The target was profilin from Lichtheimiaceae.

Target sequence: MSWQQYVDENLIGTGNVSQAGIFGLKDGSPWATSPSFEVKSSDIKKIIAGFHDQGISLHMSGIHVAGVMYSVIKADNLSIYGKKGTSGVCIAKTEQCLVIGVYKEGIEIGNCAKTVEQMADFLRQKNY

Starting minibinder sequence: SLLEQLKEYMAEFERKEARFLQLEKRGSPADKAEAKALKPEILRVIKEYKKVRVEYEAEQAAQ

Backbone model:
Amino acid sequence: MSWQQYVDENLIGTGNVSQAGIFGLKDGSPWATSPSFEVKSSDIKKIIAGFHDQGISLHMSGIHVAGVMYSVIKADNLSIYGKKGTSGVCIAKTEQCLVIGVYKEGIEIGNCAKTVEQMADFLRQKNY
Amino acid sequence: SLLEQLKEYMAEFERKEARFLQLEKRGSPADKAEAKALKPEILRVIKEYKKVRVEYEAEQAAQ
């Protein structure tokens, strides 16, 4: 199964995630993204750096994803969640990548988070 | 001034963030306990910085 199939079927196809992508930790490059989900590598690199301080730096700067700034609501060494109004972002870190899911009005954060975390767990079991 | 307050909060943030990273890197039980106690202090500094920033930006927009 390709990286694009993981995004299309296991993230977007669940109905629990409005936009999604998987990004490499080494350089922040996209391995796969949903249509029109364009995230700058500079923003990915800042998110990666934020995992090193358990989200402290992101509390200062905000989480910038695809032109939207989210406020941190939860952060540790494996997961960072952010919110903006009725929208939000769930980010899980594996050994090699980030799994990012965005939810919008009509989708609950808990369902988005579960979907993103399950994908991250699957990838960790595959040594990614 | 509000600008001076912003600079002071940013400096405090940078010092405490550097200390937090140092403690996490060293990683003894005492270092981890100190880092755990330090994190809420850093978050408080961030909150105060953002409050002053809002006031400063409002002042600039009115000029």
């Amino acid at each position: 199964m390709s990286w694009q199939q993981y995004v299309d079927e296991n993230l977007i196809g669940t109905g629990n995630v409005s936009q999604a992508g998987i990004f490499g930790l080494k350089d922040g490059s996209p391995w796969a993204t949903s249509p029109s989900f364009e995230v700058k590598s500079s923003d990915i690199k800042k998110i990666i750096a934020g995992f090193h301080d358990q989200g402290i730096s992101l509390h200062m700067s905000g989480i910038h994803v695809a032109g939207v700034m989210y406020s941190v609501i939860k952060a540790d060494n494996l997961s960072i969640y952010g919110k903006k109004g009725t929208s939000g972002v769930c980010i899980a870190k594996t050994e090699q990548c980030l799994v990012i899911g965005v939810y919008k009005e009509g989708i609950e954060i808990g369902n988005c988070a579960k979907t993103v975390e399950q994908m991250a767990d699957f990838l960790r079991q595959k040594n990614y | 001034s509000l600008l001076e307050q912003l600079k002071e909060y940013m400096a405090e943030f940078e010092r405490k963030e550097a200390r937090f990273l140092q403690l996490e890197k060293r990683g003894s039980p005492a270092d981890k306990a100190e880092a755990k106690a330090l994190k809420p202090e850093i978050l408080r500094v961030i909150k105060e910085y953002k409050k002053v920033r809002v006031e400063y930006e409002a002042e600039q927009a009115a000029q």

All structures and effects on binding here were computed, so they are plausible estimates rather than measurements.

## Design 1

L3E+Q22E was predicted to be beneficial for binding to the target. Both positions lay in the binder's first helix, and neither made steady contact with the target before or after the change to glutamate, so the contacts did not explain the gain. This design became the reference, and both substitutions were carried forward.

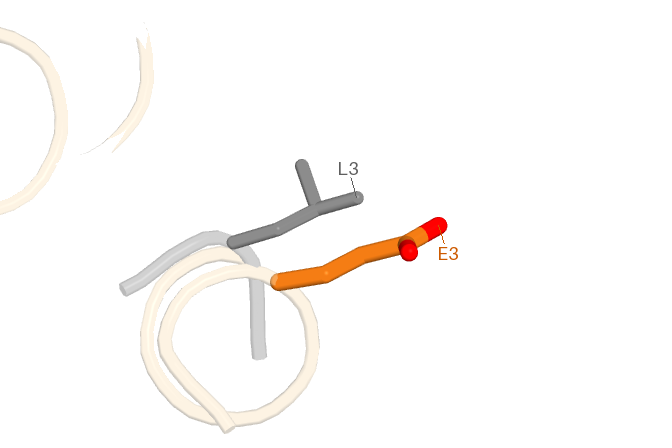
L3E, with the old side chain in gray and the new in orange; target residues, blue in close-ups, are too distant to be drawn here. The close-ups each come from a single predicted structure, whose polar contacts are dashed; the text follows the consensus of the predictions, so the two can differ.

## Design 2

Put simply, F13V+F20Y+I46M made the binder stick far less tightly in the prediction. In the reference, binder Phe13 and Phe20 on helix 1 and Ile46 on helix 2 together covered target Asp53, Gln54, Ile56, His59 and Met60. The variant could not be placed reliably. Losing the Phe13 ring over Ile56 and Met60 was one possible cause. The reference stayed.

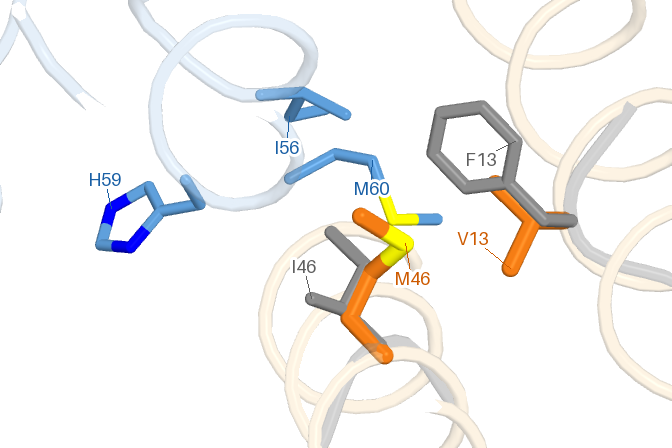
I46M and F13V, overlaid on the reference pose, with target Ile56, His59 and Met60.

## Design 3

For modelled binding, E17D+F20L+E24M was strongly detrimental, and it was discarded. On the reference's first helix, Glu17 lay against target Ile56 and near the like-charged Asp53, while binder Glu24 hydrogen-bonded to target Gln54. No dependable pose emerged for the variant, perhaps because it kept the negative charge while giving up both that polar side chain and the Phe20 ring.

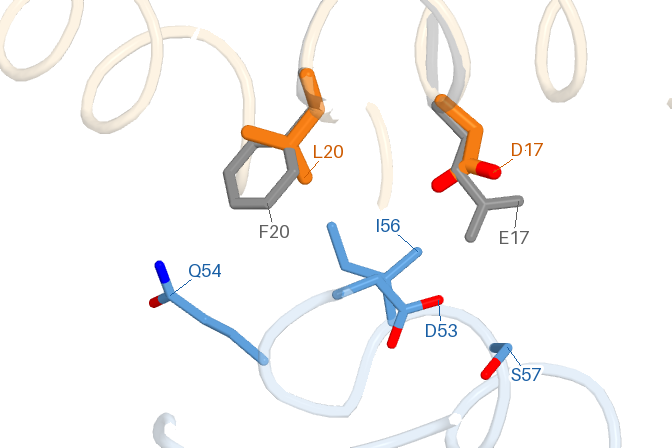
E17D and F20L, overlaid on the reference pose, with target Asp53, Gln54, Ile56 and Ser57.

## Design 4

The M10F+K50R variant was one to drop, as it was predicted to bind worse. On helix 1, Phe10 rested against target Met60, which Met10 had only grazed. On helix 2, Arg50 kept the hydrogen bond from Lys50 to the backbone of target His59 but lost the packing against Met60. That loss may have outweighed the added aromatic contact.

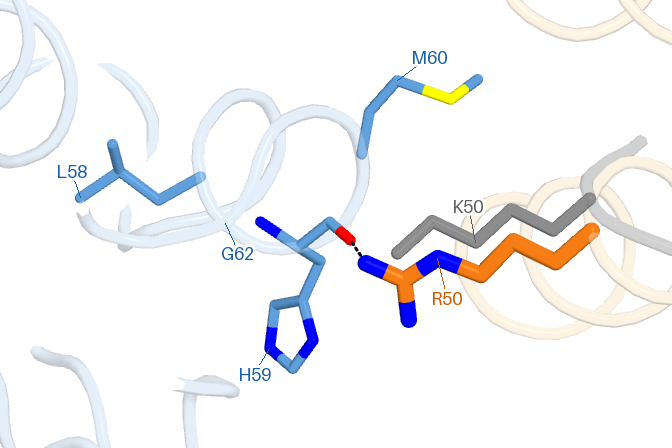
K50R with target Leu58, His59, Met60 and Gly62.

## Design 5

In the computation, E17R+K36R+K50H appeared to boost binding greatly. Binder Glu17 had held a negative charge beside target Asp53. Arg17 instead formed a salt bridge with it and lay against both Asp53 and Ile56, a good fit for a long side chain with a positive tip. Binder His50 still packed against target Met60 and hydrogen-bonded to its backbone, whereas Lys50 had bonded to that of His59. Binder Met10 also settled onto Met60, while position 36 had no lasting contact in either form.

Turning repulsion into attraction seemed the likeliest explanation, although no substitution was tested alone. All three were carried forward in the new reference.

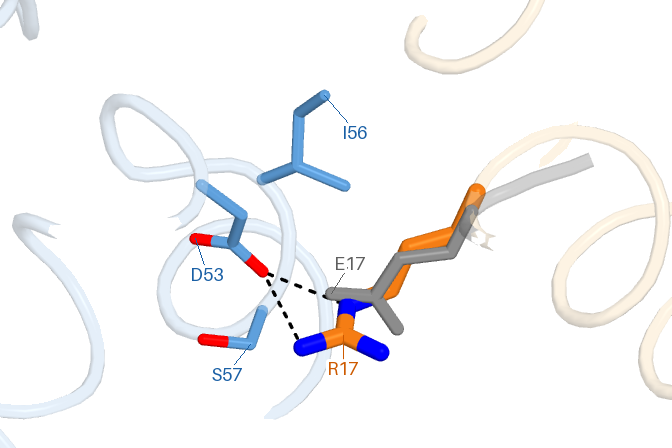
E17R with target Asp53, Ile56 and Ser57.

## Design 6

For the M10L+F20H variant, binding was expected to deteriorate sharply. Binder Leu10 only brushed target Met60, where the longer methionine had packed. His20 retained contact with target Ile56 but lost the contacts Phe20 had made with Asp53 and Gln54. Helix 1 thus covered less of the target at both ends of the patch, which probably accounted for the decline. Neither substitution was kept.

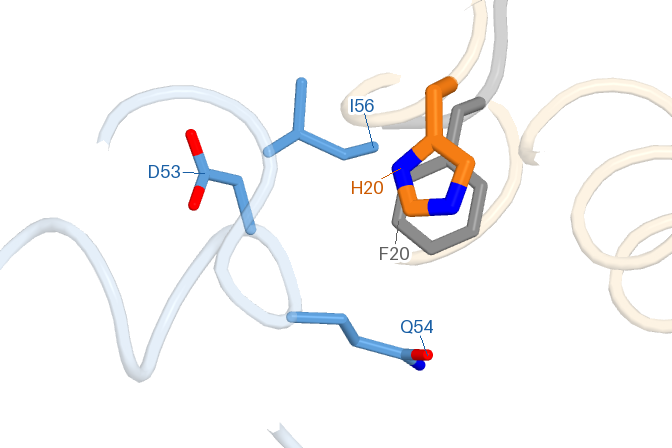
F20H with target Asp53, Gln54 and Ile56.

## Design 7

I42P+L43Y was very harmful to predicted binding and was set aside. In the reference, these helix 2 neighbours met the target directly, Ile42 at Ile56 and Leu43 at His59. The variant's position on the target was uncertain. Proline lacks the backbone NH needed for helical hydrogen bonding and may have distorted the helix, though the bulkier tyrosine could also have interfered.

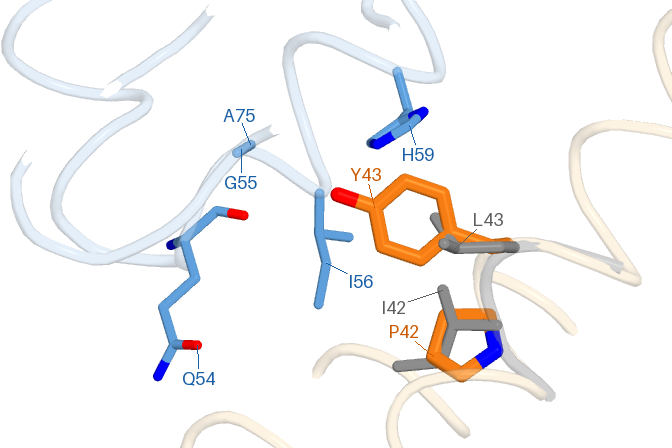
L43Y and I42P, overlaid on the reference pose, with target Gln54, Gly55, Ile56, His59 and Ala75.

## Design 8

In short, R17Q+F20M was predicted to make the binder hold much less tightly. No trustworthy complex was obtained. Neutral glutamine could not reproduce the salt bridge from binder Arg17 to target Asp53, and flexible methionine was presumably a poor replacement for the flat Phe20 ring over target Asp53, Gln54 and Ile56. The reference was retained.

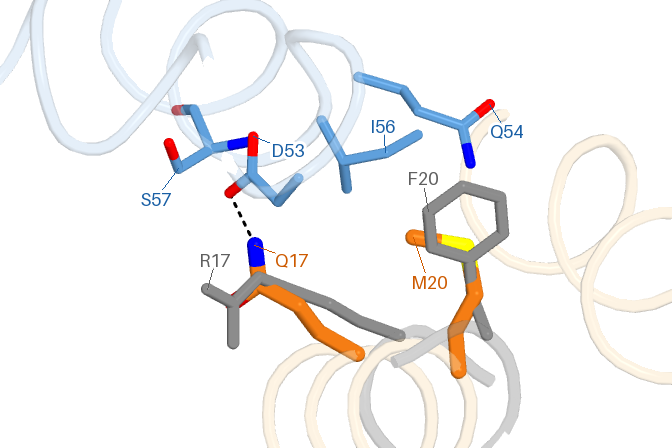
R17Q and F20M with target Asp53, Gln54, Ile56 and Ser57.

## Design 9

For computed binding, M10W+F20L+E24H was severely detrimental, and it went no further. The variant had no reliable placement. Binder Glu24 had only skimmed target Gln54 in this reference, so suspicion fell more on the other helix 1 changes: a bulky tryptophan where Met10 had met target Met60, and the removal of the Phe20 ring.

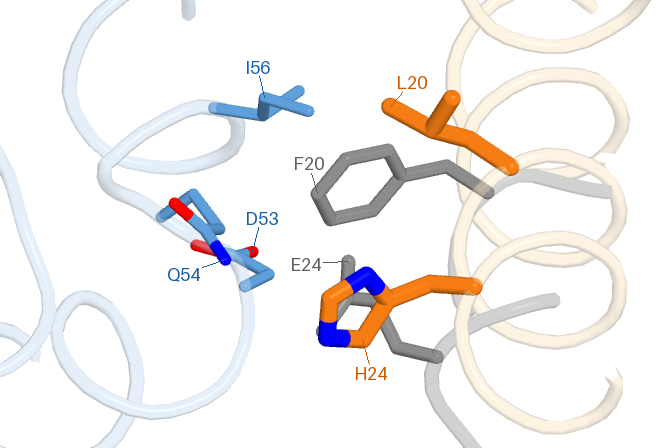
F20L and E24H with target Asp53, Gln54 and Ile56.

## Design 10

The R17E+F20W+E24T variant was dropped, with far weaker predicted binding. Binder Glu17 replaced the salt bridge to target Asp53 with a like-charge encounter. Trp20 reached the same target residues as Phe20, and Thr24 lost the faint contact with Gln54. Elsewhere, binder Leu21 came away from Asp53, and Lys39 lost its hydrogen bond to the backbone of target Ala75 while gaining one to Gln54. Since the position 20 contacts survived, the charge reversal looked the most likely cause.

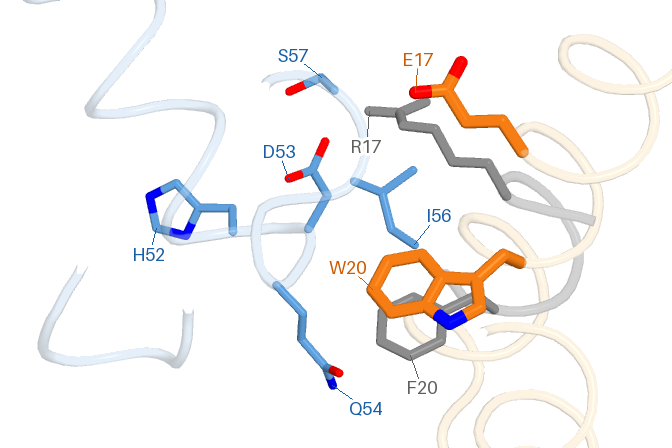
F20W and R17E with target His52, Asp53, Gln54, Ile56 and Ser57.

## Design 11

According to the prediction, F13M+L21K+L43Y appeared to compromise binding badly. In the reference, Phe13 had covered target Ile56 and Met60, Leu21 had leaned on target Asp53, and Leu43 on target His59. A lysine near Asp53 could in principle have been attractive, but no credible pose was found, and any benefit may have been swamped by disrupted packing. The reference stood.

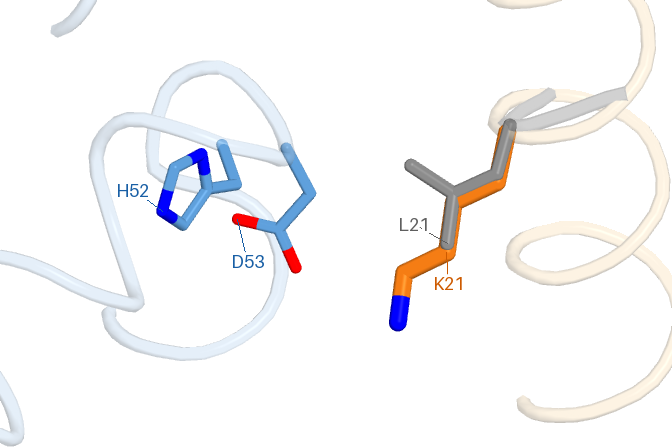
L21K, overlaid on the reference pose, with target His52 and Asp53.

## Design 12

With K39E+L43H, modelled binding deteriorated steeply. On helix 2, Lys39 had hydrogen-bonded to the backbones of target Gln54 and Ala75 and lain along Ile56. Glu39 made only a glancing contact with Gln54, while His43 still rested on target His59. This pointed to position 39, since glutamate is shorter than lysine and cannot donate hydrogen bonds to backbone carbonyls. Both substitutions were left behind.

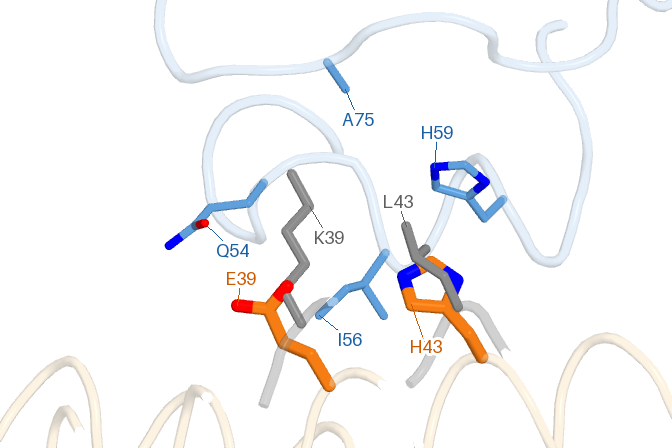
K39E and L43H with target Gln54, Ile56, His59 and Ala75.

## Design 13

For binding to the target, I42V+L43T was computed to be highly harmful and was not adopted. Both substitutions shortened helix 2 side chains, which had reached target Ile56 and His59 respectively, and threonine also added polarity. The variant found no well-defined position, suggesting that this stretch needed enough hydrophobic bulk to span the gap to the target.

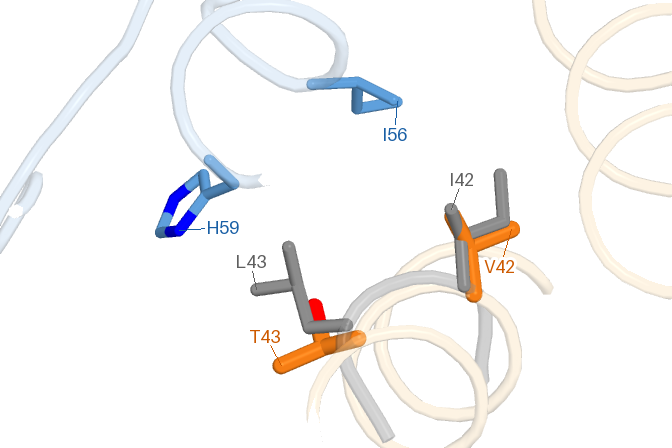
L43T and I42V, overlaid on the reference pose, with target Ile56 and His59.

## Design 14

Put plainly, R17K+F20L+I46E left the binder with a much looser predicted grip. Its pose was too uncertain to show whether Lys17 paired with target Asp53. Although the positive charge remained, the binder lost the Phe20 ring and gained a carboxylate where Ile46 had nestled against target His59 and Met60. Either could have caused the decline, so lysine itself could not be judged. None was kept.

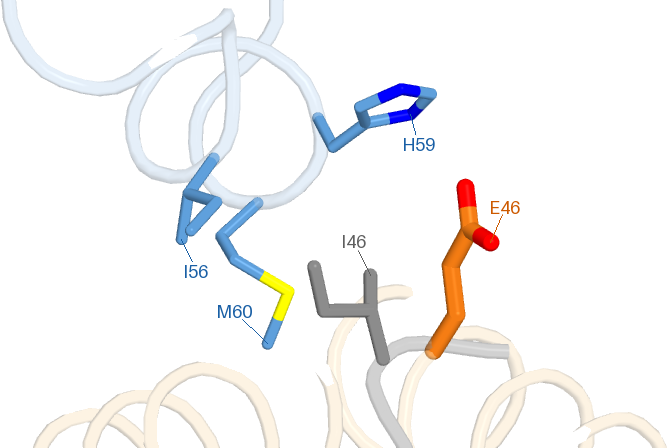
I46E with target Ile56, His59 and Met60.

## Design 15

K39Q+I46R was strongly detrimental to expected binding, and the reference was unchanged. The variant yielded no convincing complex. Glutamine may have been too short for the bonds from binder Lys39 to the target backbone at Gln54 and Ala75. Arginine, like glutamate before it, put a charge at binder position 46, where partial burial against target Met60 was probably costly.

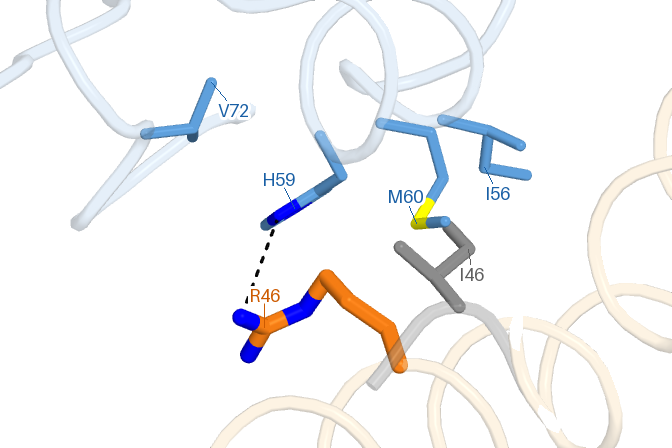
I46R with target Ile56, His59, Met60 and Val72.

## Design 16

The L43T+I46T+H50F variant was rejected, as it bound far worse in the model. Binder Thr43 scarcely reached target His59, although Thr46 still contacted His59 and Met60. Phe50 stayed against Met60 but had no ring nitrogen to bond to its backbone. Farther away, binder Phe20 lost target Asp53, and Lys39 lost its Gln54 backbone bond and Ile56 contact. The helix 2 changes seemed to have loosened the wider interface.

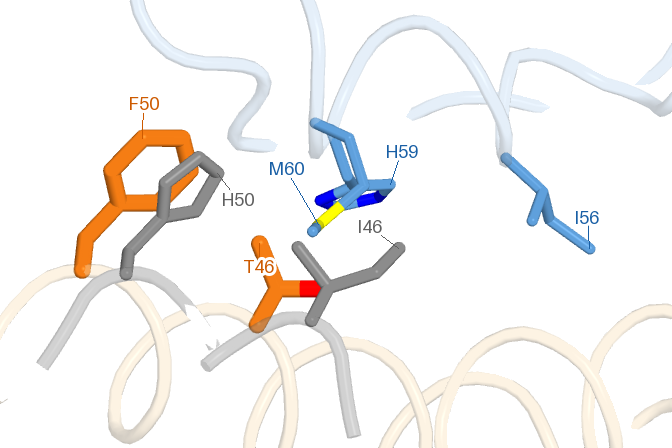
I46T and H50F with target Ile56, His59 and Met60.

## Design 17

As modelled, F13M+R17S+K39F appeared to compromise binding severely and was not carried forward. The binder could not be positioned with confidence. It had given up the Phe13 ring over target Ile56 and Met60, the Arg17 charge facing target Asp53, and the Lys39 amine that bonded to the target backbone. Any of these losses could have contributed.

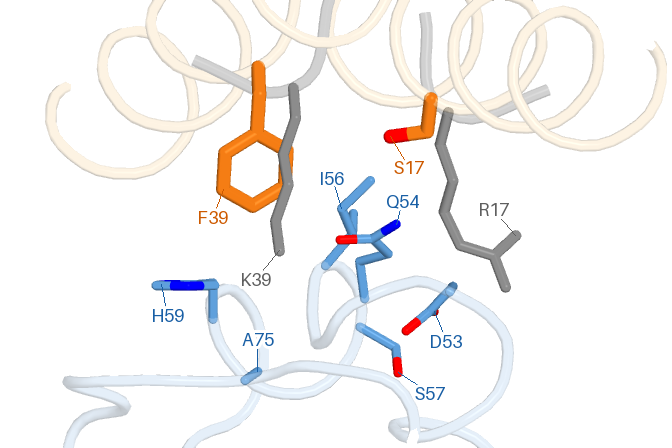
K39F and R17S with target Asp53, Gln54, Ile56, Ser57, His59 and Ala75.

## Design 18

For the F13L+K39R+I42V variant, predicted binding fell greatly, and it was discarded. The binder adopted a different pose, in which all three positions lost contact with target Ile56. Leu13 only grazed target His59, Arg39 lost the backbone hydrogen bonds and brushed target Met60, and Val42 moved onto Met60. Preserving charge and hydrophobicity was apparently not enough, which suggested that side-chain shape mattered around Ile56.

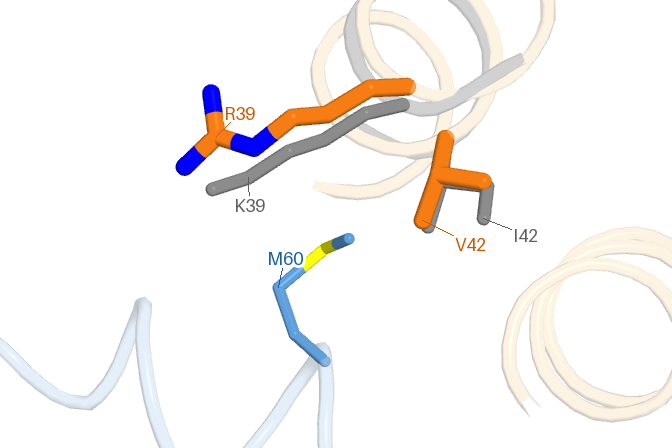
K39R and I42V with target Met60, the old binder overlaid on the new pose.

## Final design and interface preferences

The best design was Design 5, which carried L3E+E17R+Q22E+K36R+K50H relative to the start. It was predicted to bind far better than the starting binder, and its interface was modelled with confidence.

Final sequence: SLEEQLKEYMAEFERKRARFLELEKRGSPADKAEARALKPEILRVIKEYHKVRVEYEAEQAAQ

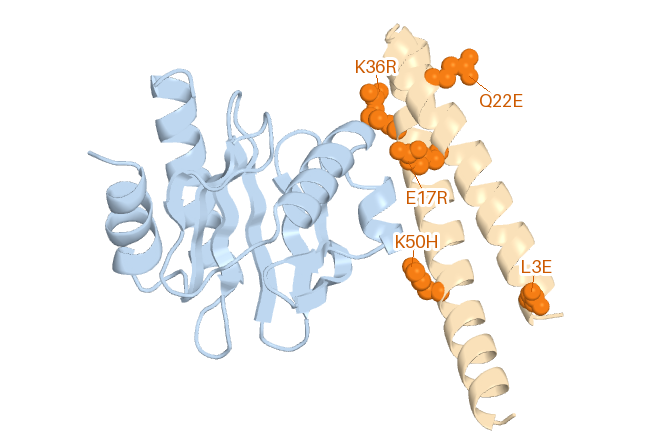
The whole final complex, with the target in pale blue, the binder in pale orange and the side chains that differ from the start as orange spheres.

The predictions favored a binder whose two helices laid closely fitted hydrophobic side chains over target Ile56, His59 and Met60. Binder Phe13, Phe20 and Ile42 surrounded Ile56, while Leu43 and Ile46 met His59. Binder Met10, Phe13, Ile46 and Tyr49 gathered around Met60.

Around that core, they favored a positive side chain facing target Asp53, supplied by binder Arg17 with Leu21 alongside. They also favored hydrogen-bonding side chains that reached the target backbone: binder Lys39 for Gln54 and Ala75, and His50 for Met60.

Designs fared worse in the predictions when they had an acid at binder position 17 or 39, a charge at 46, proline in helix 2, shorter side chains at 42 and 43, or any of the tested replacements for Phe13 or Phe20. Because substitutions always came in groups, these single-position preferences remained inferences. Together they favored preserving the shape of the hydrophobic core while matching the target's charge and backbone groups at its edge.